# Designing a minibinder against a Catellatospora tyrosine phosphatase domain protein

The site on this target, a tyrosine specific protein phosphatases domain-containing protein from Catellatospora, mixes exposed aromatic and aliphatic side chains with many charged ones. A binder has to cover the greasy patches while leaving nearby charges either solvated or paired.

Target sequence: MPHSDPYVVHDTPGRVGMMPRPARDVTLAEDLHLLRSVHGVDVVVCALPDDELELLGLLGEADAVRRAGMRFEHFPVGDHDVPEFAPYQALTARLAAEVTAGAYVVAHCWAGIGRSGLIAGGVLIQLGLSARQAMDRLVERRGYPPETPSQCDMLVRLAETVASGR

The starting binder had 78 residues, with two helices joined by a loop: MSRERERNERHRRFLENRRRYYEGAIDYYERNREEVEEEFAKILEGSLGVDPEKIVEALLRLFRAQIRETEELMRRLR

In silico complex, binder last:
């Protein structure tokens, strides 16, 4: 039976992955158990607002992630939208620190491309890639950049901020 | 019963809006192909292994796939 198989966009040290929403083909509990036990995921980052979680049957995701032995990070971003910059910068910096310490962080949204790419790409930038390098990695490993130009522009903005040290 | 019907109506409205968004995005990208390709060319700064034209083609395929999935989810509602 198929289960979530994250697209790895960074390894060594740690790992960064991205994926579509869980529970597409199997139960939520089964999918999350396999993320932990088969793929060694430590942190699940969910970009879905509560209305999307309700629609997709994922209102129980936070508790299910924790029961499977992983940390749950909820960072809701409206469909096709971008987050506020300062919280986005803070989130991606914290996740990058966990990755540097050896953690496997996976970000998901609806399809695992737009909002997930924004988060995963931001973590790559915090790990030292330029915006161009991060987007190349996302295209290479996931097949797409973040879904919208504004999401791509957010990666450029983050890279400029990190490069300036400000 | 009635609560499930109301929930399904909210979900159908969300999915209809989602489909409309992707239909509009396809229309915009197709009508403004050169401008959109130029925008991605600026973001990618030229010397990447992936052509902006191929990026736009991939996104158009993604948008169409999103419409199909959205329509399937709508079919599962009553």
């Amino acid at each position: 039976m198929p289960h979530s198989d994250p697209y790895v966009v960074h390894d060594t040290p740690g790992r960064v992955g991205m994926m579509p929403r869980p529970a597409r083909d199997v139960t939520l509990a089964e999918d999350l158990h396999l993320l932990r036990s088969v793929h060694g995921v430590d942190v699940v980052v969910c970009a879905l607002p509560d209305d999307e979680l309700e629609l997709l049957g994922l209102l129980g995701e936070a508790d299910a992630v924790r029961r499977a032995g992983m940390r749950f990070e909820h960072f809701p971003v409206g469909d096709h939208d971008v987050p506020e910059f300062a919280p986005y910068q803070a989130l991606t910096a914290r996740l990058a620190a966990e990755v540097t310490a050896g953690a496997y962080v996976v970000a998901h949204c609806w399809a695992g491309i737009g909002r997930s790419g924004l988060i995963a790409g931001g973590v790559l930038i915090q790990l030292g890639l330029s915006a161009r390098q991060a987007m190349d990695r996302l295209v290479e490993r996931r097949g797409y950049p973040p879904e919208t130009p504004s999401q791509c522009d957010m990666l450029v903005r983050l890279a400029e901020t990190v490069a300036s040290g400000r | 019963m009635s609560r499930e019907r109301e929930r399904n109506e909210r979900h159908r409205r969300f999915l209809e809006n989602r489909r409309r968004y992707y239909e509009g995005a396809i229309d915009y990208y197709e009508r403004n192909r050169e401008e959109v390709e130029e925008e991605f060319a600026k973001i990618l700064e030229g010397s990447l292994g992936v052509d902006p034209e191929k990026i736009v083609e991939a996104l158009l395929r993604l948008f169409r796939a999103q419409i199909r999935e959205t329509e399937e989810l709508m079919r599962r509602l009553r």

All structures and outcomes here were computed, with designs ranked by their predicted interfaces and nothing measured in an assay. Each step edited the reference, meaning the best design so far, and its edits were kept only if the result ranked better.

1. L15Y/L73F ranked far worse. In the binder, Leu15 had rested on target Leu55 and Trp110, whereas Tyr15 reached only the tryptophan, and position 73 left that same ring for target Arg21. Binder His11 also lost its hold on target Glu54. The larger rings may have crowded this patch, though neither edit was tested alone.

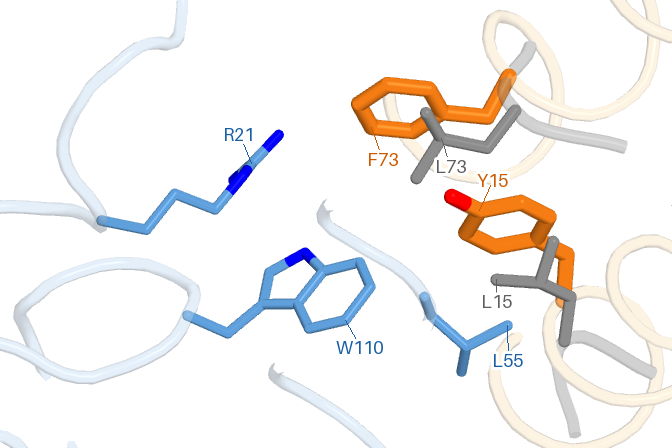
L15Y/L73F, with old side chains gray, new ones orange, and target Arg21, Leu55 and Trp110 blue. Here and below, any dashes link polar atoms that lie close in one sampled model; the text follows the consensus of the predictions, so the two can differ.

2. With L48F/E69Q, predicted affinity decreased. Binder Gln69 hydrogen-bonded to target Arg21 and Trp110, but a neutral amide could not reproduce the glutamate's salt bridge to the arginine. In the binder loop, Phe48 only grazed target Arg132, where leucine had packed. Either loss could have mattered.

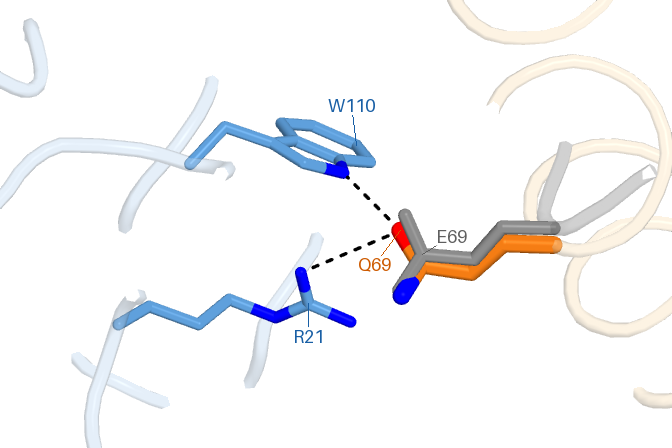
E69Q beside target Arg21 and Trp110.

3. The predicted effect of F14N/Y22K was negative. Binder Phe14 had covered target Glu52, Leu55 and Trp110, and the small, polar asparagine gave up that packing. Binder Lys22 formed salt bridges with target Asp79 and Glu147, but these apparently did not make up for removing both aromatic rings.

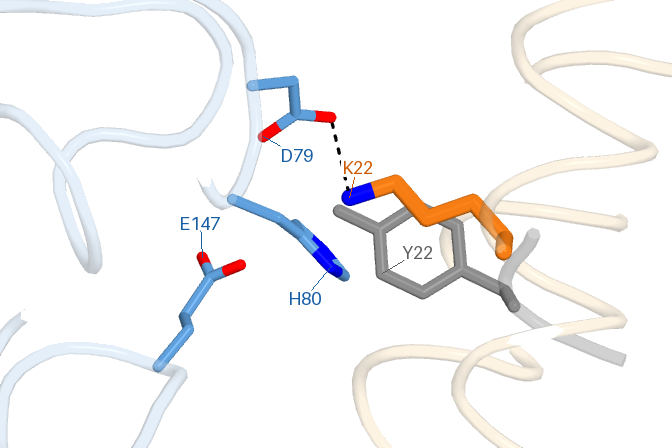
Y22K with target Asp79, His80 and Glu147.

4. L59F/L62H ranked better and became the reference. Binder Leu59 had scarcely reached the target, while Phe59 lay against its Tyr144, Pro145 and Glu147. Binder His62 kept the packing on target Ile113 and Tyr144 and added a hydrogen bond to Glu147. Fuller packing and a polar partner for the glutamate were both plausible contributors.

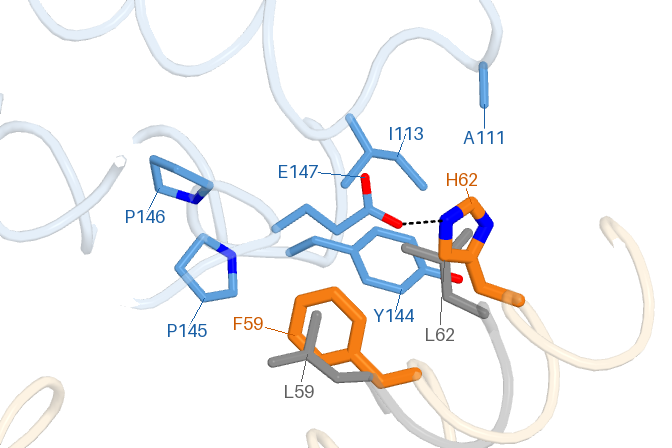
L59F/L62H among target Ile113, Tyr144, Pro145 and Glu147.

5. R18H/V50A lowered predicted affinity. Binder His18 still lay on target Trp110 but, being shorter and mostly neutral, lost the arginine's salt bridge to target Asp79. Binder Val50 had only brushed target Val139 before it was trimmed, so the broken ion pair seemed the likelier cause.

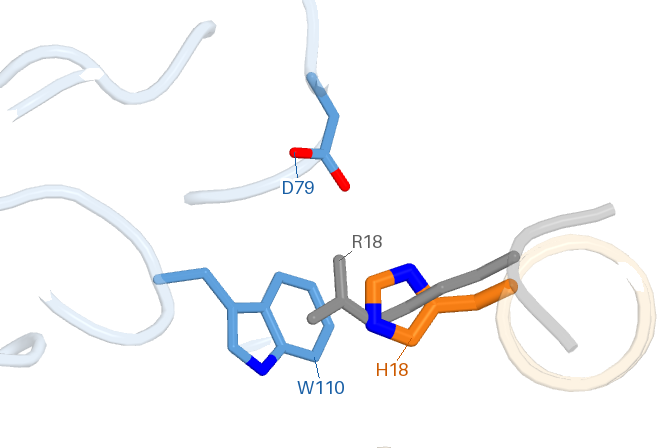
R18H next to target Asp79 and Trp110.

6. R10Q/E45G left the ranking about the same, and the reference stood. Binder Gln10 gave up the salt bridge to target Glu54, while the backbone at binder position 45 switched its hydrogen bond from target Arg132 to Asp136. Both changes may have been minor, or they may have offset each other.

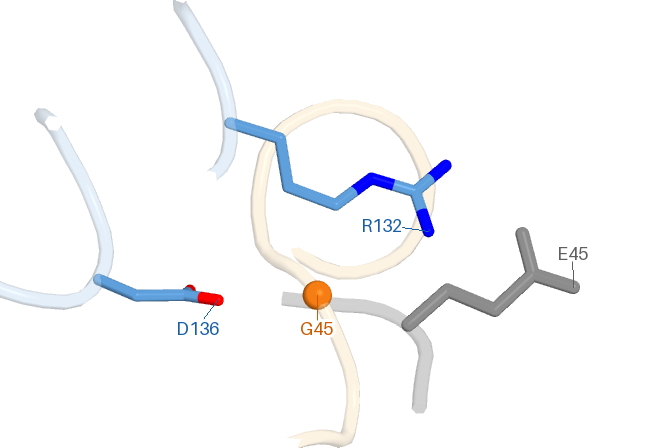
E45G with target Arg132 and Asp136.

7. For E45G/L48P, predicted affinity increased, and both edits were carried forward. Binder Gly45 again bonded to target Asp136, and the backbones of binder Lys42 and Leu44 now engaged target Arg132. Binder Pro48 surrendered the leucine's packing on target Asp136 and Val139, so the benefit probably came from loop shape. Glycine permits unusual backbone angles and proline restricts them, and together they may have presented the main chain more favorably.

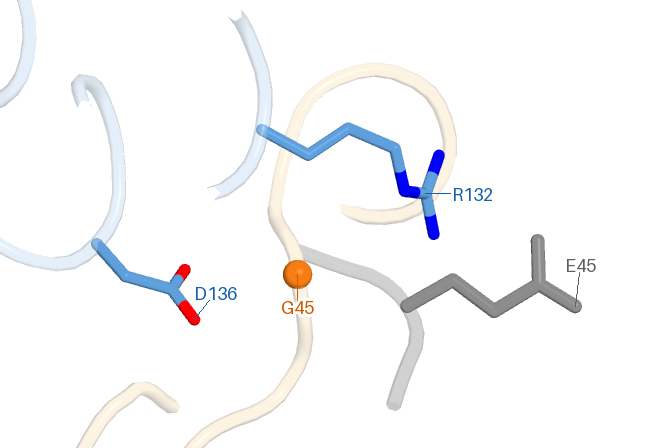
E45G near target Arg132 and Asp136, with the old binder overlaid on the new pose.

8. F40W/F59A ranked worse. Binder Trp40 kept contact with target Pro145 and added Cys152, but binder Ala59 retained only target Tyr144, letting go of Pro145 and Glu147. Backbone hydrogen bonds to target Arg132 and Asp136 also disappeared. The space left by the missing ring was a likely cost.

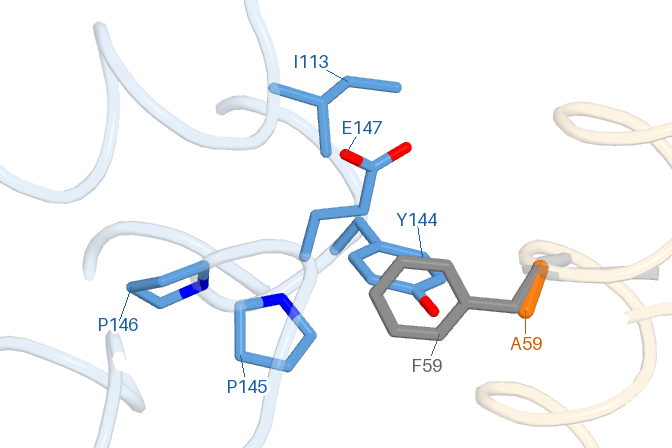
F59A facing target Tyr144, Pro145 and Glu147.

9. Y22H/A58W had a strongly negative predicted effect. Binder His22 stayed on target His80 but lost the tyrosine's packing and hydrogen bond to target Glu147. Binder Trp58 added contact with target Gly143, yet the loop shed bonds to target Arg132 and Asp136. Replacing a methyl with an indole may have pushed the binder out of position.

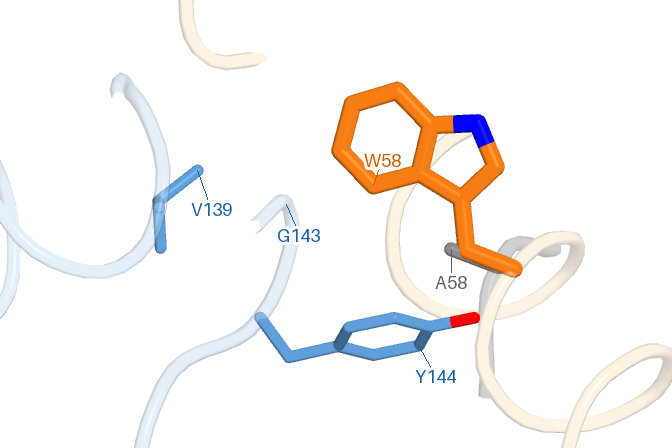
A58W alongside target Val139, Gly143 and Tyr144.

10. Predicted affinity fell with F59L/F63K. Back as leucine, binder position 59 only skimmed target Tyr144 and Glu147, and binder Phe40 moved from target Pro145 to Pro149. Binder position 63 hardly met the target in either form, which pointed toward position 59, although the lysine could also have disturbed the binder's own packing.

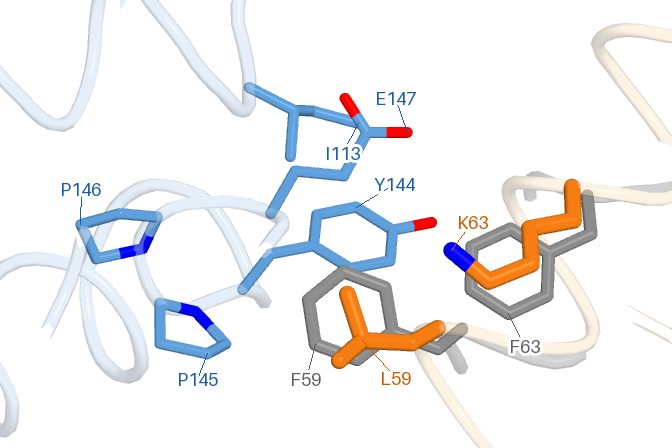
F59L/F63K near target Tyr144, Pro145 and Glu147.

11. F14K/V50A made little difference to the ranking and was not kept. Binder Lys14 lost the ring's contact with target Trp110, but still packed against target Glu52 and Leu55 and formed salt bridges with Asp51 and Glu52. Its length and charge may have compensated in a way that asparagine could not. Binder Ala50 loosened contact with target Asp136, Val139 and Glu140 without an evident net penalty.

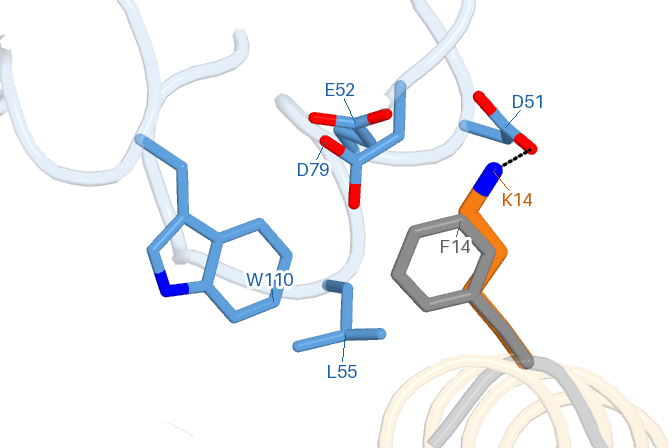
F14K amid target Asp51, Glu52, Leu55 and Trp110.

12. Y21I/K42Q ranked below the reference. Binder Ile21 still touched target His80, and binder Gln42 preserved the backbone bond to target Arg132, so the direct contacts did not explain the result. Elsewhere, packing slipped between binder Leu15 and target Trp110, and between binder Tyr22 and target Glu147.

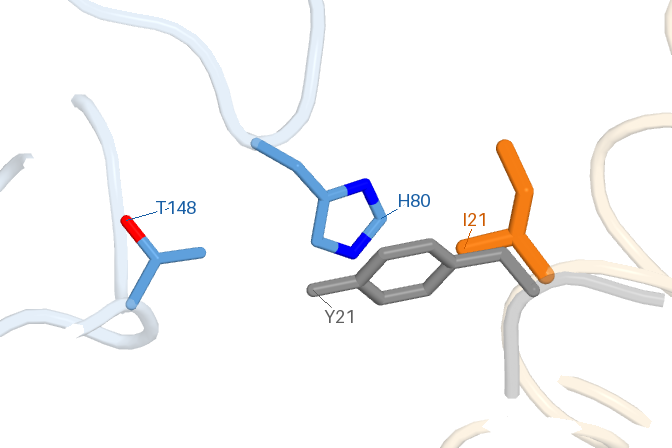
Y21I beside target His80 and Thr148.

13. S47Y/F59M decreased predicted affinity. Binder Met59 reached the same target residues as phenylalanine had. Binder Ser47, however, had bonded to target Asp136 through both backbone and hydroxyl, whereas Tyr47 leaned on target Glu140, and neighboring loop hydrogen bonds were lost. A disrupted loop was one plausible cause, and methionine's greater flexibility another.

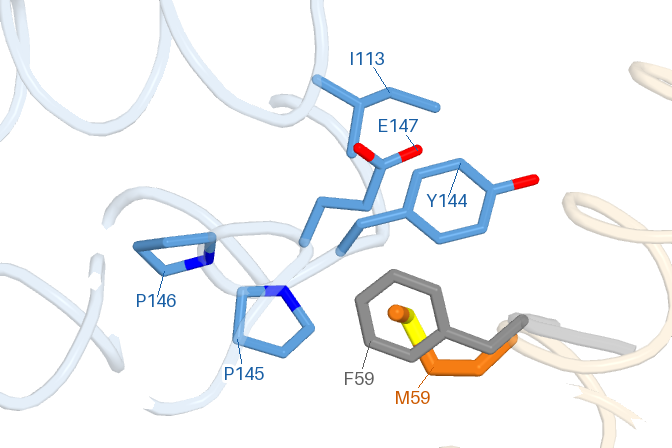
F59M against target Tyr144, Pro145 and Glu147.

14. The F14Y/F59L design ranked worse. Binder Tyr14 kept the ring's packing and added a hydrogen bond to target Glu52. Binder Leu59 once more made only glancing contact with target Tyr144, Pro145 and Glu147. As in step 10, the loss of that packing was the leading suspect.

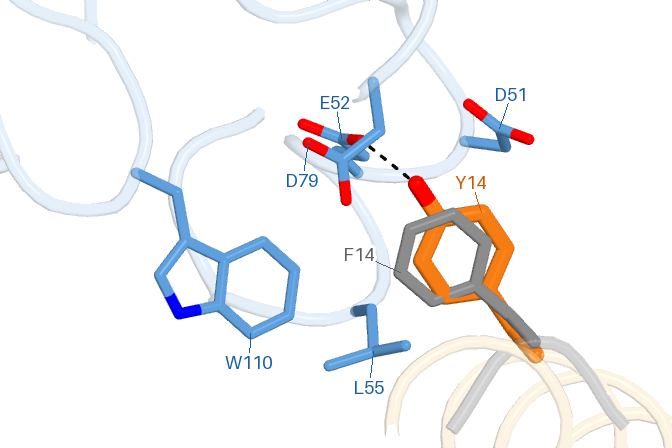
F14Y with target Glu52, Leu55 and Trp110.

15. With L15V/F59W, predicted affinity dropped sharply. Binder Val15 lost target Trp110 and scarcely reached Leu55. Binder Trp59 kept the phenylalanine's partners and added target Ile113, but backbone bonds to target Arg132 were lost. The valine may have been too short, the indole too bulky, or both.

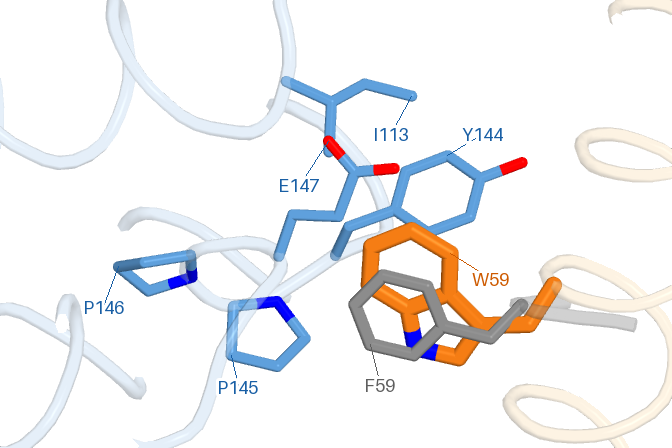
F59W among target Ile113, Tyr144, Pro145 and Glu147.

16. The predicted effect of K42Q/I43Y was roughly neutral, leaving the reference unchanged. Binder Gln42 kept its main-chain bond to target Arg132. Binder Tyr43 retained target Met135 and Cys152, extended to Val156, and hydrogen-bonded to Asp153 and the Pro149 backbone. These extra contacts brought no evident gain, perhaps because stripping water from polar groups has a cost.

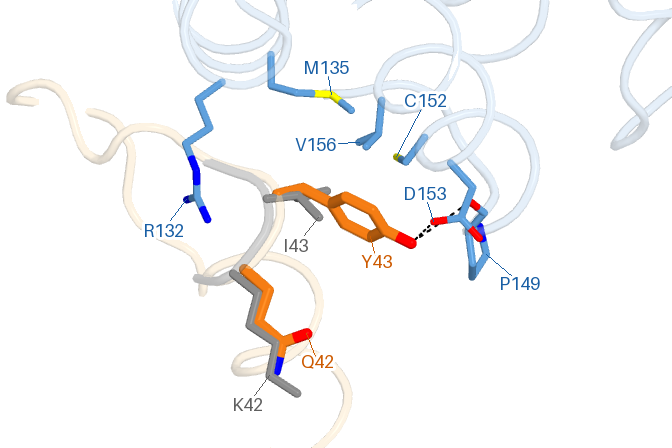
K42Q/I43Y with target Arg132, Met135, Pro149, Cys152 and Asp153.

17. R7A/F40Q ranked about level with the reference and was set aside. Binder Ala7 no longer reached target Glu54, and binder Gln40 only brushed target Pro145. Binder Ile43 picked up contact with that proline, possibly covering for the missing phenylalanine.

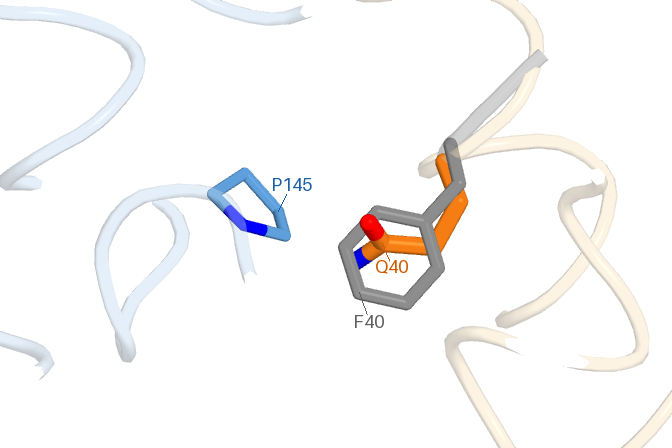
F40Q next to target Pro145.

18. Y21P/L44S had a negative predicted effect. Binder Pro21 still met target His80, but proline tends to strain a helix. Binder Ser44 gained a hydrogen bond to target Asp136 while losing the leucine's packing on target Met135 and its backbone bond to Arg132. Either edit could have been responsible.

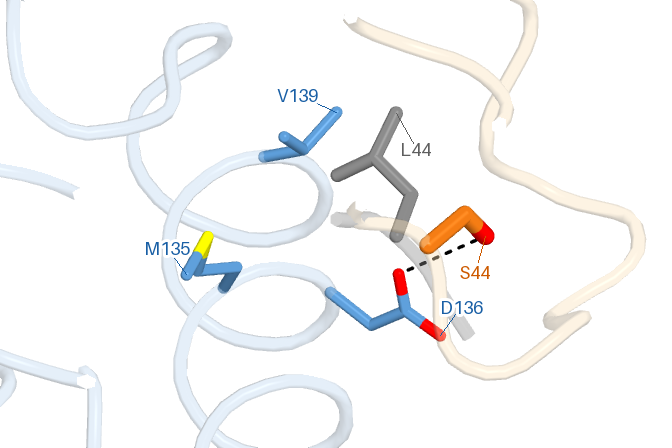
L44S near target Met135, Asp136 and Val139.

The best design was the reference from step 7, carrying E45G/L48P/L59F/L62H. It ranked far better than the start, and its interface was predicted with confidence.

Final sequence: MSRERERNERHRRFLENRRRYYEGAIDYYERNREEVEEEFAKILGGSPGVDPEKIVEAFLRHFRAQIRETEELMRRLR

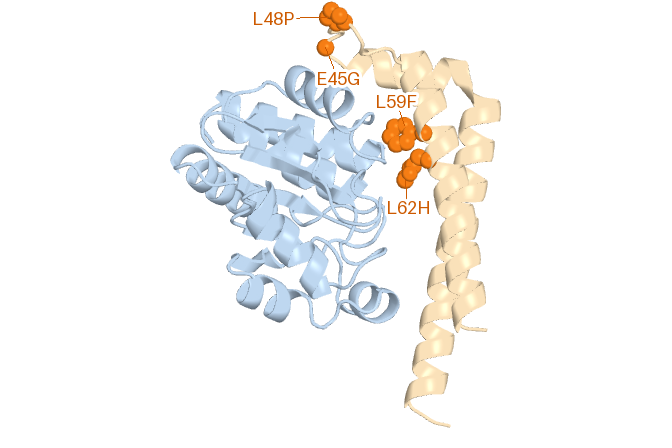
The final complex, with the target pale blue, the binder pale orange and the side chains changed by E45G/L48P/L59F/L62H as orange spheres.

Because edits came in pairs, preferences at single positions remain inferences. Over target Ile113, Tyr144, Pro145 and Glu147, the predictions favored binder Phe59 for packing and His62 for packing plus a hydrogen bond. Every design that replaced Phe59, whether with alanine, leucine, methionine or tryptophan, ranked worse. At target Arg132 and Asp136, they favored a binder loop offering backbone hydrogen bonds, with Gly45 and Pro48 together, a small polar Ser47 and a hydrophobic Leu44.

Around target Leu55 and Trp110, the predictions favored binder Leu15 and Leu73, with phenylalanine or possibly lysine at position 14. They also favored keeping binder Arg18 paired with target Asp79, binder Glu69 with target Arg21, and binder Tyr21 and Tyr22 against target His80. Binder positions 7, 10, 40, 42, 43 and 50 appeared more tolerant. The changes to avoid, by these predictions, were bulky rings at binder positions 15, 47, 58 and 73, loss of charge at 18 or 69, and proline within the first helix.